# Fitting a nanobody to an ArnR1-like winged helix-turn-helix domain

How do we hold on to a surface where greasy side chains sit among charges and exposed backbone? Covering the grease pays, but burying a polar group without a partner costs. That is the problem posed by our target, an ArnR1-like winged helix-turn-helix domain-containing protein from Lentisphaera.

The target, possibly one domain of that protein: MNDELYRQQIEGLDYQHFLVLYWTMVAEDKREGYNITNVFDDLKLSGVTRTKQSAVSYVETLKYLQFIELREQRNRKSLYLTEHGAKALMRLGEKFDILKSNYLETVK

Our starting nanobody: EVQLVESGGGLVQAGGSLRLSCVASGITSNIDFMAWYRQPPGNERDWVATIFGEVTQYADSVKGRFTVSRDNAKNTLYLQMNSLEPEDTATYYCWDILLKIWGQGTLVTVSS

Modelled complex:
Amino acid sequence: MNDELYRQQIEGLDYQHFLVLYWTMVAEDKREGYNITNVFDDLKLSGVTRTKQSAVSYVETLKYLQFIELREQRNRKSLYLTEHGAKALMRLGEKFDILKSNYLETVK
Amino acid sequence: EVQLVESGGGLVQAGGSLRLSCVASGITSNIDFMAWYRQPPGNERDWVATIFGEVTQYADSVKGRFTVSRDNAKNTLYLQMNSLEPEDTATYYCWDILLKIWGQGTLVTVSS
Repeated sequence: MNDELYRQQIEGLDYQHFLVLYWTMVAEDKREGYNITNVFDDLKLSGVTRTKQSAVSYVETLKYLQFIELREQRNRKSLYLTEHGAKALMRLGEKFDILKSNYLETVK
Repeated sequence: EVQLVESGGGLVQAGGSLRLSCVASGITSNIDFMAWYRQPPGNERDWVATIFGEVTQYADSVKGRFTVSRDNAKNTLYLQMNSLEPEDTATYYCWDILLKIWGQGTLVTVSS
């Protein structure tokens, strides 16, 4: 029903946002916590960013779009996908042509 | 299971060239989010190059000398290294960005 708005939201996102969504999904599937420090460490190791400010910016963008939410667990705030965010992950997966890869098998 | 295996390392004279390969097994799709790192003897792993989608990025120290590319039909990532210098001596690793897995590494030694 709201496919055009959704497409506009996805159009403003890039590889960095996809990576955050993907890693959040993987952490949820493994029943592990995933916090902003983990996001920064993963982005830095992948050569995608060198600053924590950039990692925070990607997370805040996804939170503002309601693709993720932060929940407190044992004195730590962890990222979780919303249903809207799970759909965004699938649409970005289409954009990057990875829908049939091992990378997305855990989403379905 | 997914495994990454690097090859093509060896001994080369300064000014020479090598092409490294990283073959990904167990992946059924394109290898679109990959990176090269290197670890000089006694030092930390340093980022070299990243390819994600149609975008490539390089560390300043290798720009203009190294080129990353891929052949998705062979699930193979390449690193073309030209104008090699002794300071390029390192073990070179490929890294799958999504799966967060390393290859085993291939040693490059550049002699003066």

Structures and outcomes alike are computed here, with no lab measurement behind them. Numbering is sequential along each chain, not an antibody scheme. Each design edits the best binder so far, which we call the parent sequence.

## 1. T50Q + K100W

The predicted interaction suffers badly. In the parent sequence, T50 of CDR2 hydrogen-bonds to the backbone of target S46, while K100 of CDR3 lies against target W23 and forms a salt bridge with target D42. The variant has no credible docked position, and we cannot divide the blame between its edits.

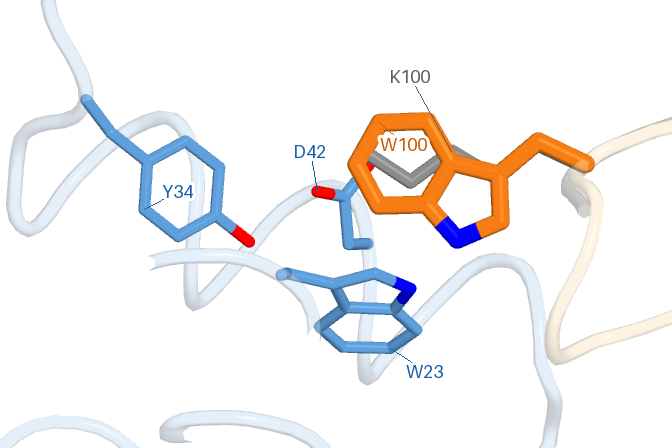
K100W, laid onto the earlier pose, near target W23, Y34 and D42, with the old side chain gray, the new one orange and target residues blue. In every panel, a dashed line is a polar contact in that particular model; the description keeps to bonds found in a majority of the models.

## 2. L99V

Predicted binding resembles that of the parent sequence. Valine keeps this CDR3 position against target Y103, so a smaller hydrophobe seems sufficient. Next door, binder L98 loses touch with target F18 but gains a backbone hydrogen bond to target W23. We keep leucine.

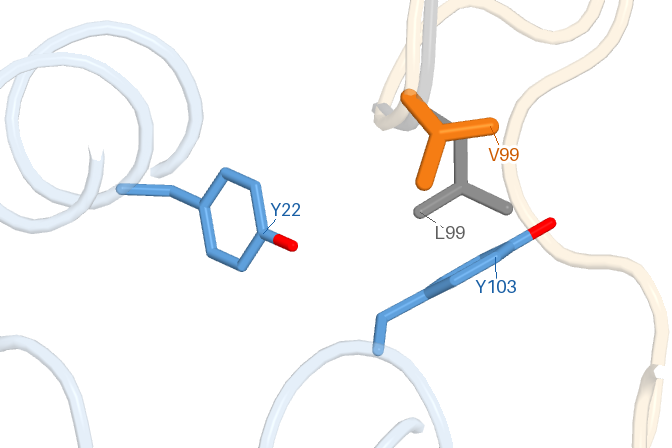
L99V with target Y22 and Y103.

## 3. Q57Y

The predicted effect is favorable. In CDR2, glutamine only grazes target G47, whereas tyrosine rests on target V48, plausibly covering that hydrophobic loop residue with its ring. Binder T50 now reaches V48 too, F52 meets target S46, and L98 gains the backbone bond to target W23. We carry Y57 forward.

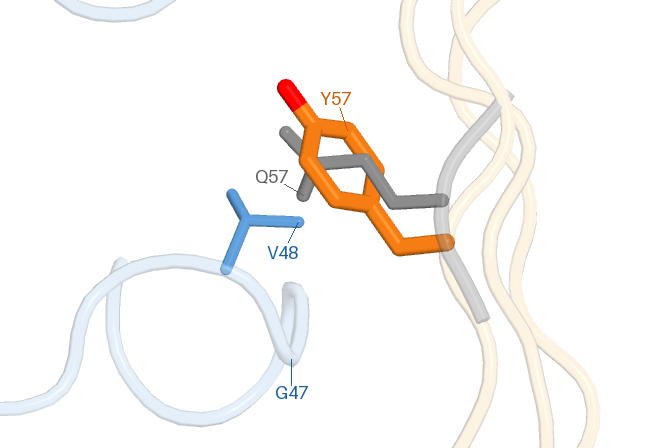
Q57Y with target G47 and V48.

## 4. F33A

Here we see a large predicted loss of affinity. F33 of CDR1 nestles among target Y15, F18, L19 and I98; alanine holds none of them, and the binder shifts. Binder D32 and F52 pick up parts of the patch, apparently a poor substitute for the ring. The edit is dropped.

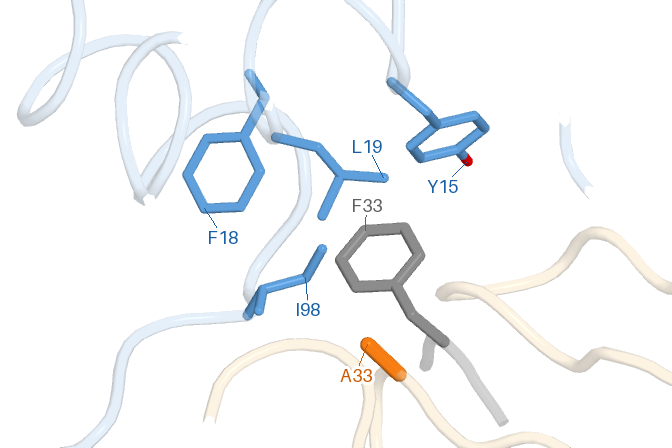
F33A with target Y15, F18, L19 and I98.

## 5. D96Q

This binder is likely far looser than the parent sequence, and no reliable complex emerges. Yet D96 has no stable target contact at this stage, so the contacts offer no explanation. Perhaps it helps shape CDR3. Aspartate stays.

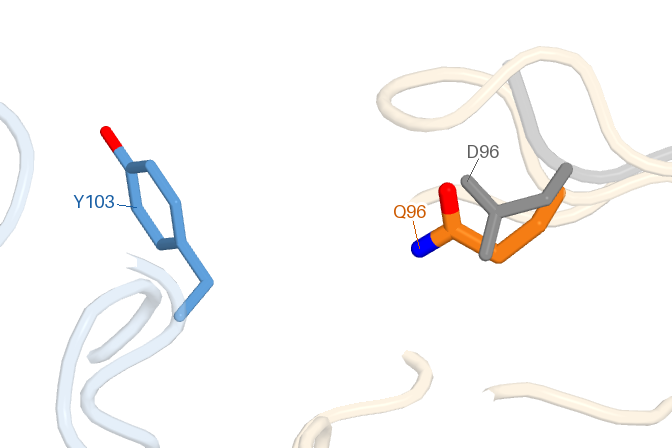
D96Q with target Y103.

## 6. I101D

The modelled interaction again suffers heavily, with no convincing placement. Binder I101 makes no lasting contact with the target either. A charge here might disturb the nanobody's own packing at the end of CDR3, but that is conjecture. We keep isoleucine.

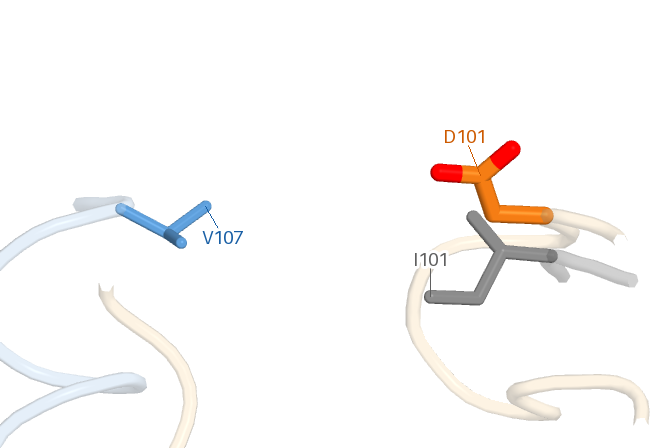
I101D with target V107.

## 7. L99K

Predicted binding trails the parent sequence by a wide margin. Leucine sits against target Y103, while the lysine variant has no dependable docking. Since valine is tolerated, this spot probably accepts some change in size more readily than a long, charged side chain. Leucine remains.

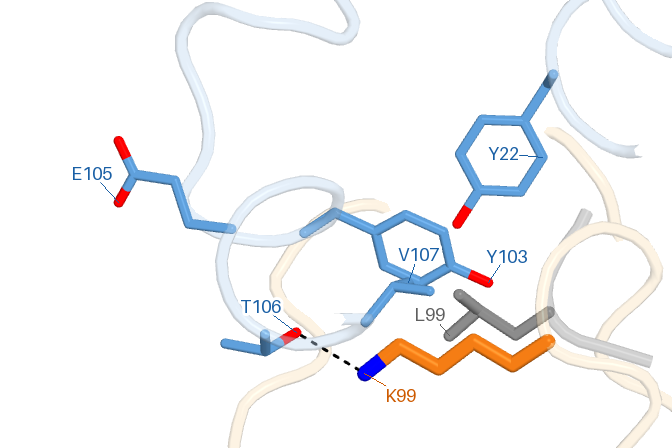
L99K with target Y22, Y103, E105, T106 and V107.

## 8. I27L

The computed effect is strongly unfavorable. Neither isomer holds a contact with the target, but binder N30 loses its hydrogen bonds to target D97, and T50 leaves target V48, although I97 gains target L19. Moving the side-chain branch may reshape CDR1. We discard the edit.

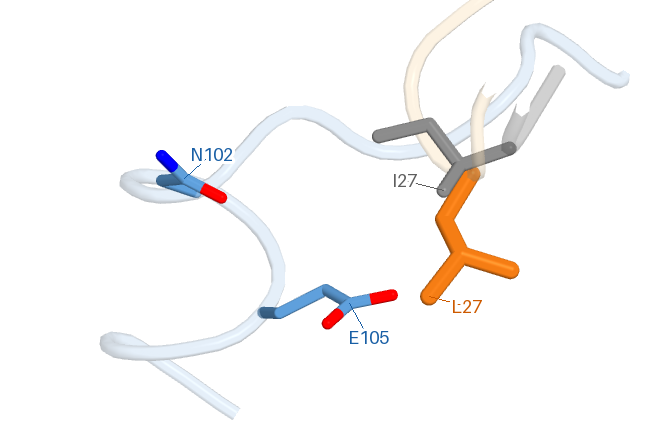
I27L with target N102 and E105.

## 9. T28K + G53D

We get a steep predicted drop in affinity and no trustworthy complex. In the parent sequence, T28 of CDR1 brushes target S101, and G53 of CDR2 brushes target Y15. Both edits add bulk and charge at the rim, and either could be responsible. Neither is kept.

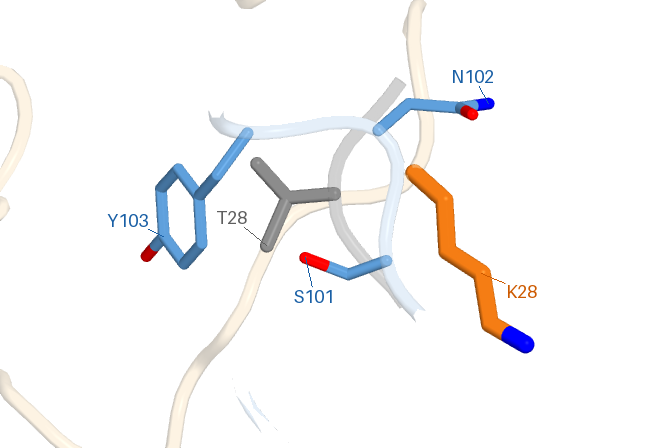
T28K with target S101, N102 and Y103.

## 10. T50I

Binding is likely much weaker, and the variant cannot be placed with confidence. Threonine both touches target V48 and hydrogen-bonds to the backbone of target S46. Isoleucine is larger and lacks the hydroxyl. Glutamine is also larger, so a small polar side chain may be what fits. T50 stays.

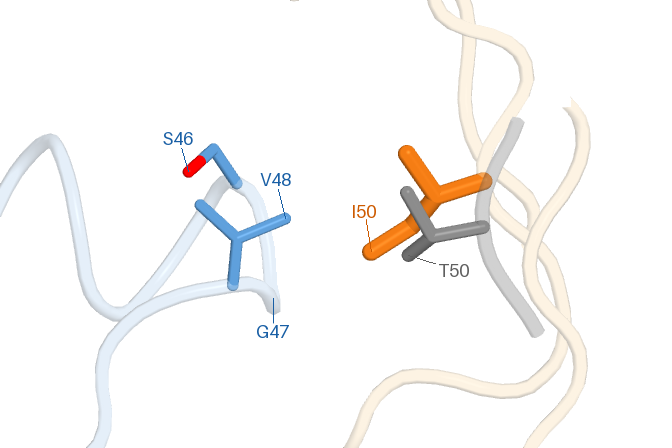
T50I with target S46, G47 and V48.

## 11. Y57G + I101D

The predicted interaction suffers severely. Glycine gives up the ring's contact with target V48, and position 101 still has no steady partner. Binder T50 also leaves V48, F52 leaves target Q16, and N30 loses a bond to target D97. Because I101D alone is so damaging, we cannot size the cost of glycine. Both are dropped.

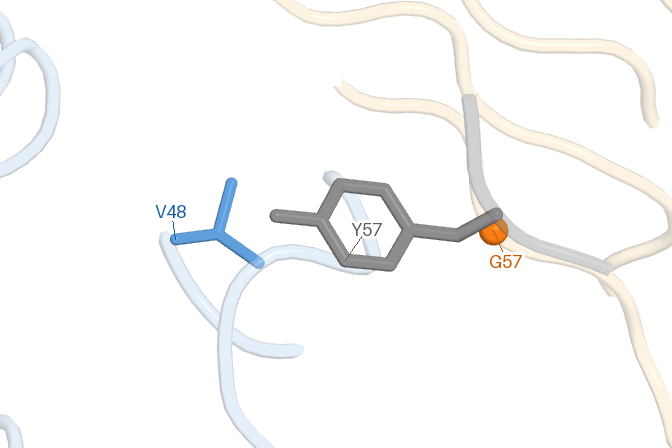
Y57G with target V48.

## 12. F33R

Modelled binding falls far behind the parent sequence, with no credible pose. Arginine offers bulk, but brings a charge to the position facing target Y15, F18, L19 and I98. Together with alanine, this suggests that the patch needs both size and hydrophobicity. We retain phenylalanine.

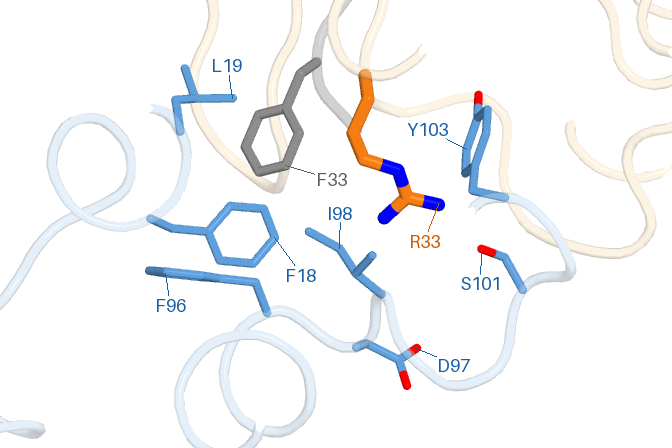
F33R with target F18, L19, F96, D97, I98, S101 and Y103.

## 13. N30S

The effect is favorable for predicted binding. In CDR1, asparagine hydrogen-bonds to the side chain and backbone of target D97; serine trades these for a backbone hydrogen bond to target Y103. Binder E54 gains a backbone bond to target Y15, while F52 leaves target S46. The D97 bonds appear dispensable, and the smaller residue may let the loop settle better. S30 joins the parent sequence.

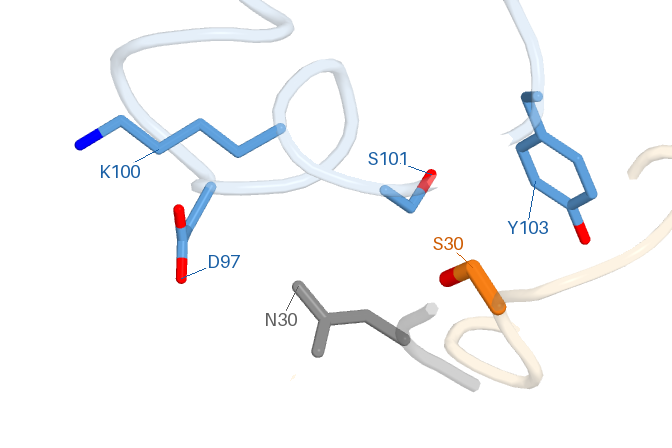
N30S with target D97, K100, S101 and Y103.

## 14. D32Y + F52M

This pair brings a predicted gain in affinity. In CDR1, aspartate only skims target I98, whereas tyrosine lies against target F96 and I98 and hydrogen-bonds to the F96 backbone. In CDR2, phenylalanine touches target Y15, Q16, L19 and V48, while methionine keeps only Y15. Binder I97 gains target L19, and E54 loses its bond to target Y15. Tyrosine's chemistry suits its surroundings, but neither edit is tested alone, so we credit and keep them together.

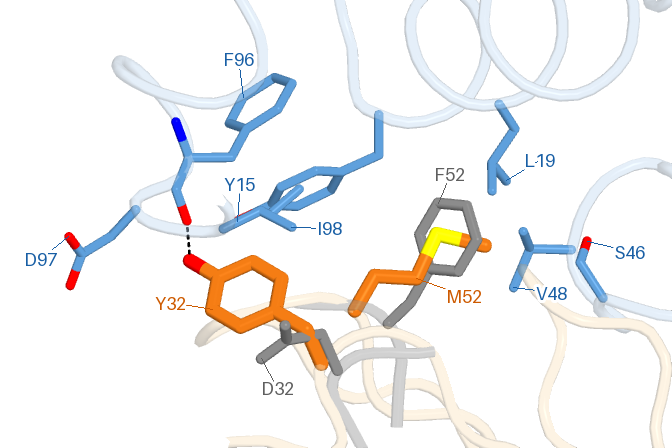
F52M and D32Y with target Y15, L19, S46, V48, F96, D97 and I98.

## 15. T50I

On the updated parent sequence, binding is again likely far looser. Threonine still bonds to the backbone of target S46 and touches V48, and isoleucine again yields no reliable complex. The preference survives the nearby change at binder position 52, so threonine stays.

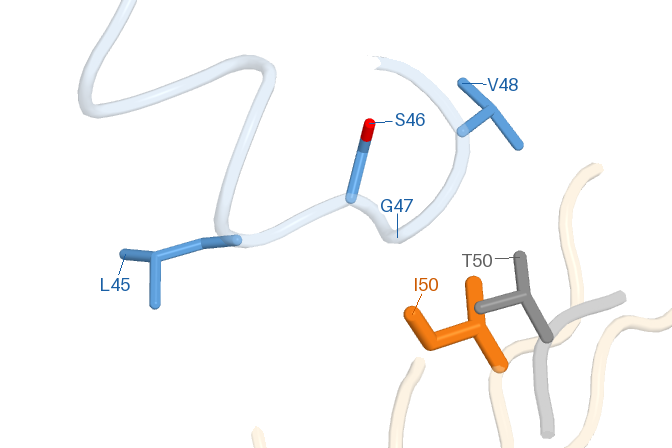
T50I with target L45, S46, G47 and V48.

## 16. L98W

The predicted interaction suffers greatly. L98 of CDR3 fits against target L19, Y22 and Y103, with a backbone bond to W23. Tryptophan keeps all that and adds target F18, I98 and L104. However, binder Y32 loses its packing and hydrogen bond with target F96, and I97 loses target L19. The large ring probably crowds its neighbors out, so we keep leucine.

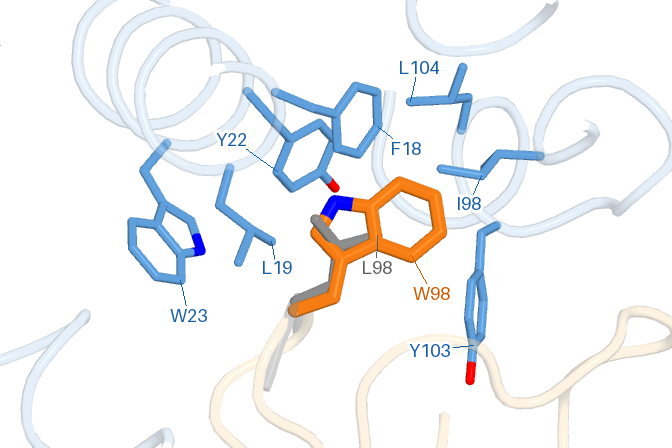
L98W with target F18, L19, Y22, W23, I98, Y103 and L104.

## What this target asks of a binder

The best design is number 14, carrying N30S + D32Y + F52M + Q57Y. Its interface is modelled with confidence, and its predicted binding is far better than at the start.

Its sequence: EVQLVESGGGLVQAGGSLRLSCVASGITSSIYFMAWYRQPPGNERDWVATIMGEVTYYADSVKGRFTVSRDNAKNTLYLQMNSLEPEDTATYYCWDILLKIWGQGTLVTVSS

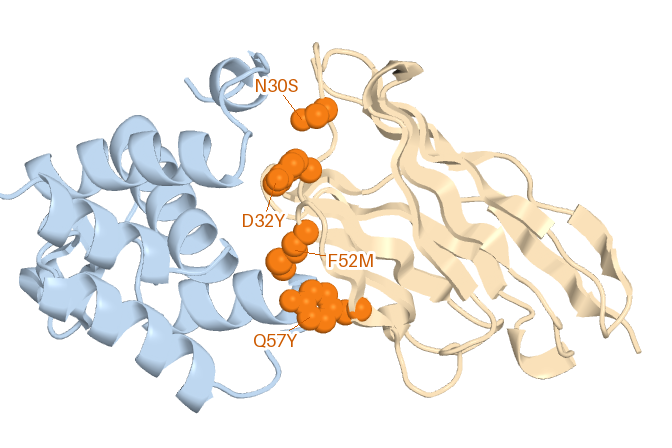
The whole final complex, with the target pale blue, the binder pale orange and side chains that differ from the start as orange spheres.

The predictions favor a fitted hydrophobic center. They call for an aromatic ring at binder position 33, against target Y15, F18, L19 and I98, with Y32 extending the cover to target F96 in a design that also has M52. Medium aliphatic residues suit binder positions 97 to 99, facing target L19, Y22, W23 and Y103.

Around that center, they favor serine at binder position 30, tyrosine at 57 over target V48, and threonine at 50 bonding to the target backbone. Binder Y37 and W95, never edited, bond to the backbone of target L45. Binder K100 pairs with target D42, and D96 now hydrogen-bonds to target Y103.

The predictions warn against shrinking binder position 33, putting positive charge at 33 or 99, and enlarging 50 or 98. They also favor leaving binder I27 and I101 alone, even though neither holds on to the target.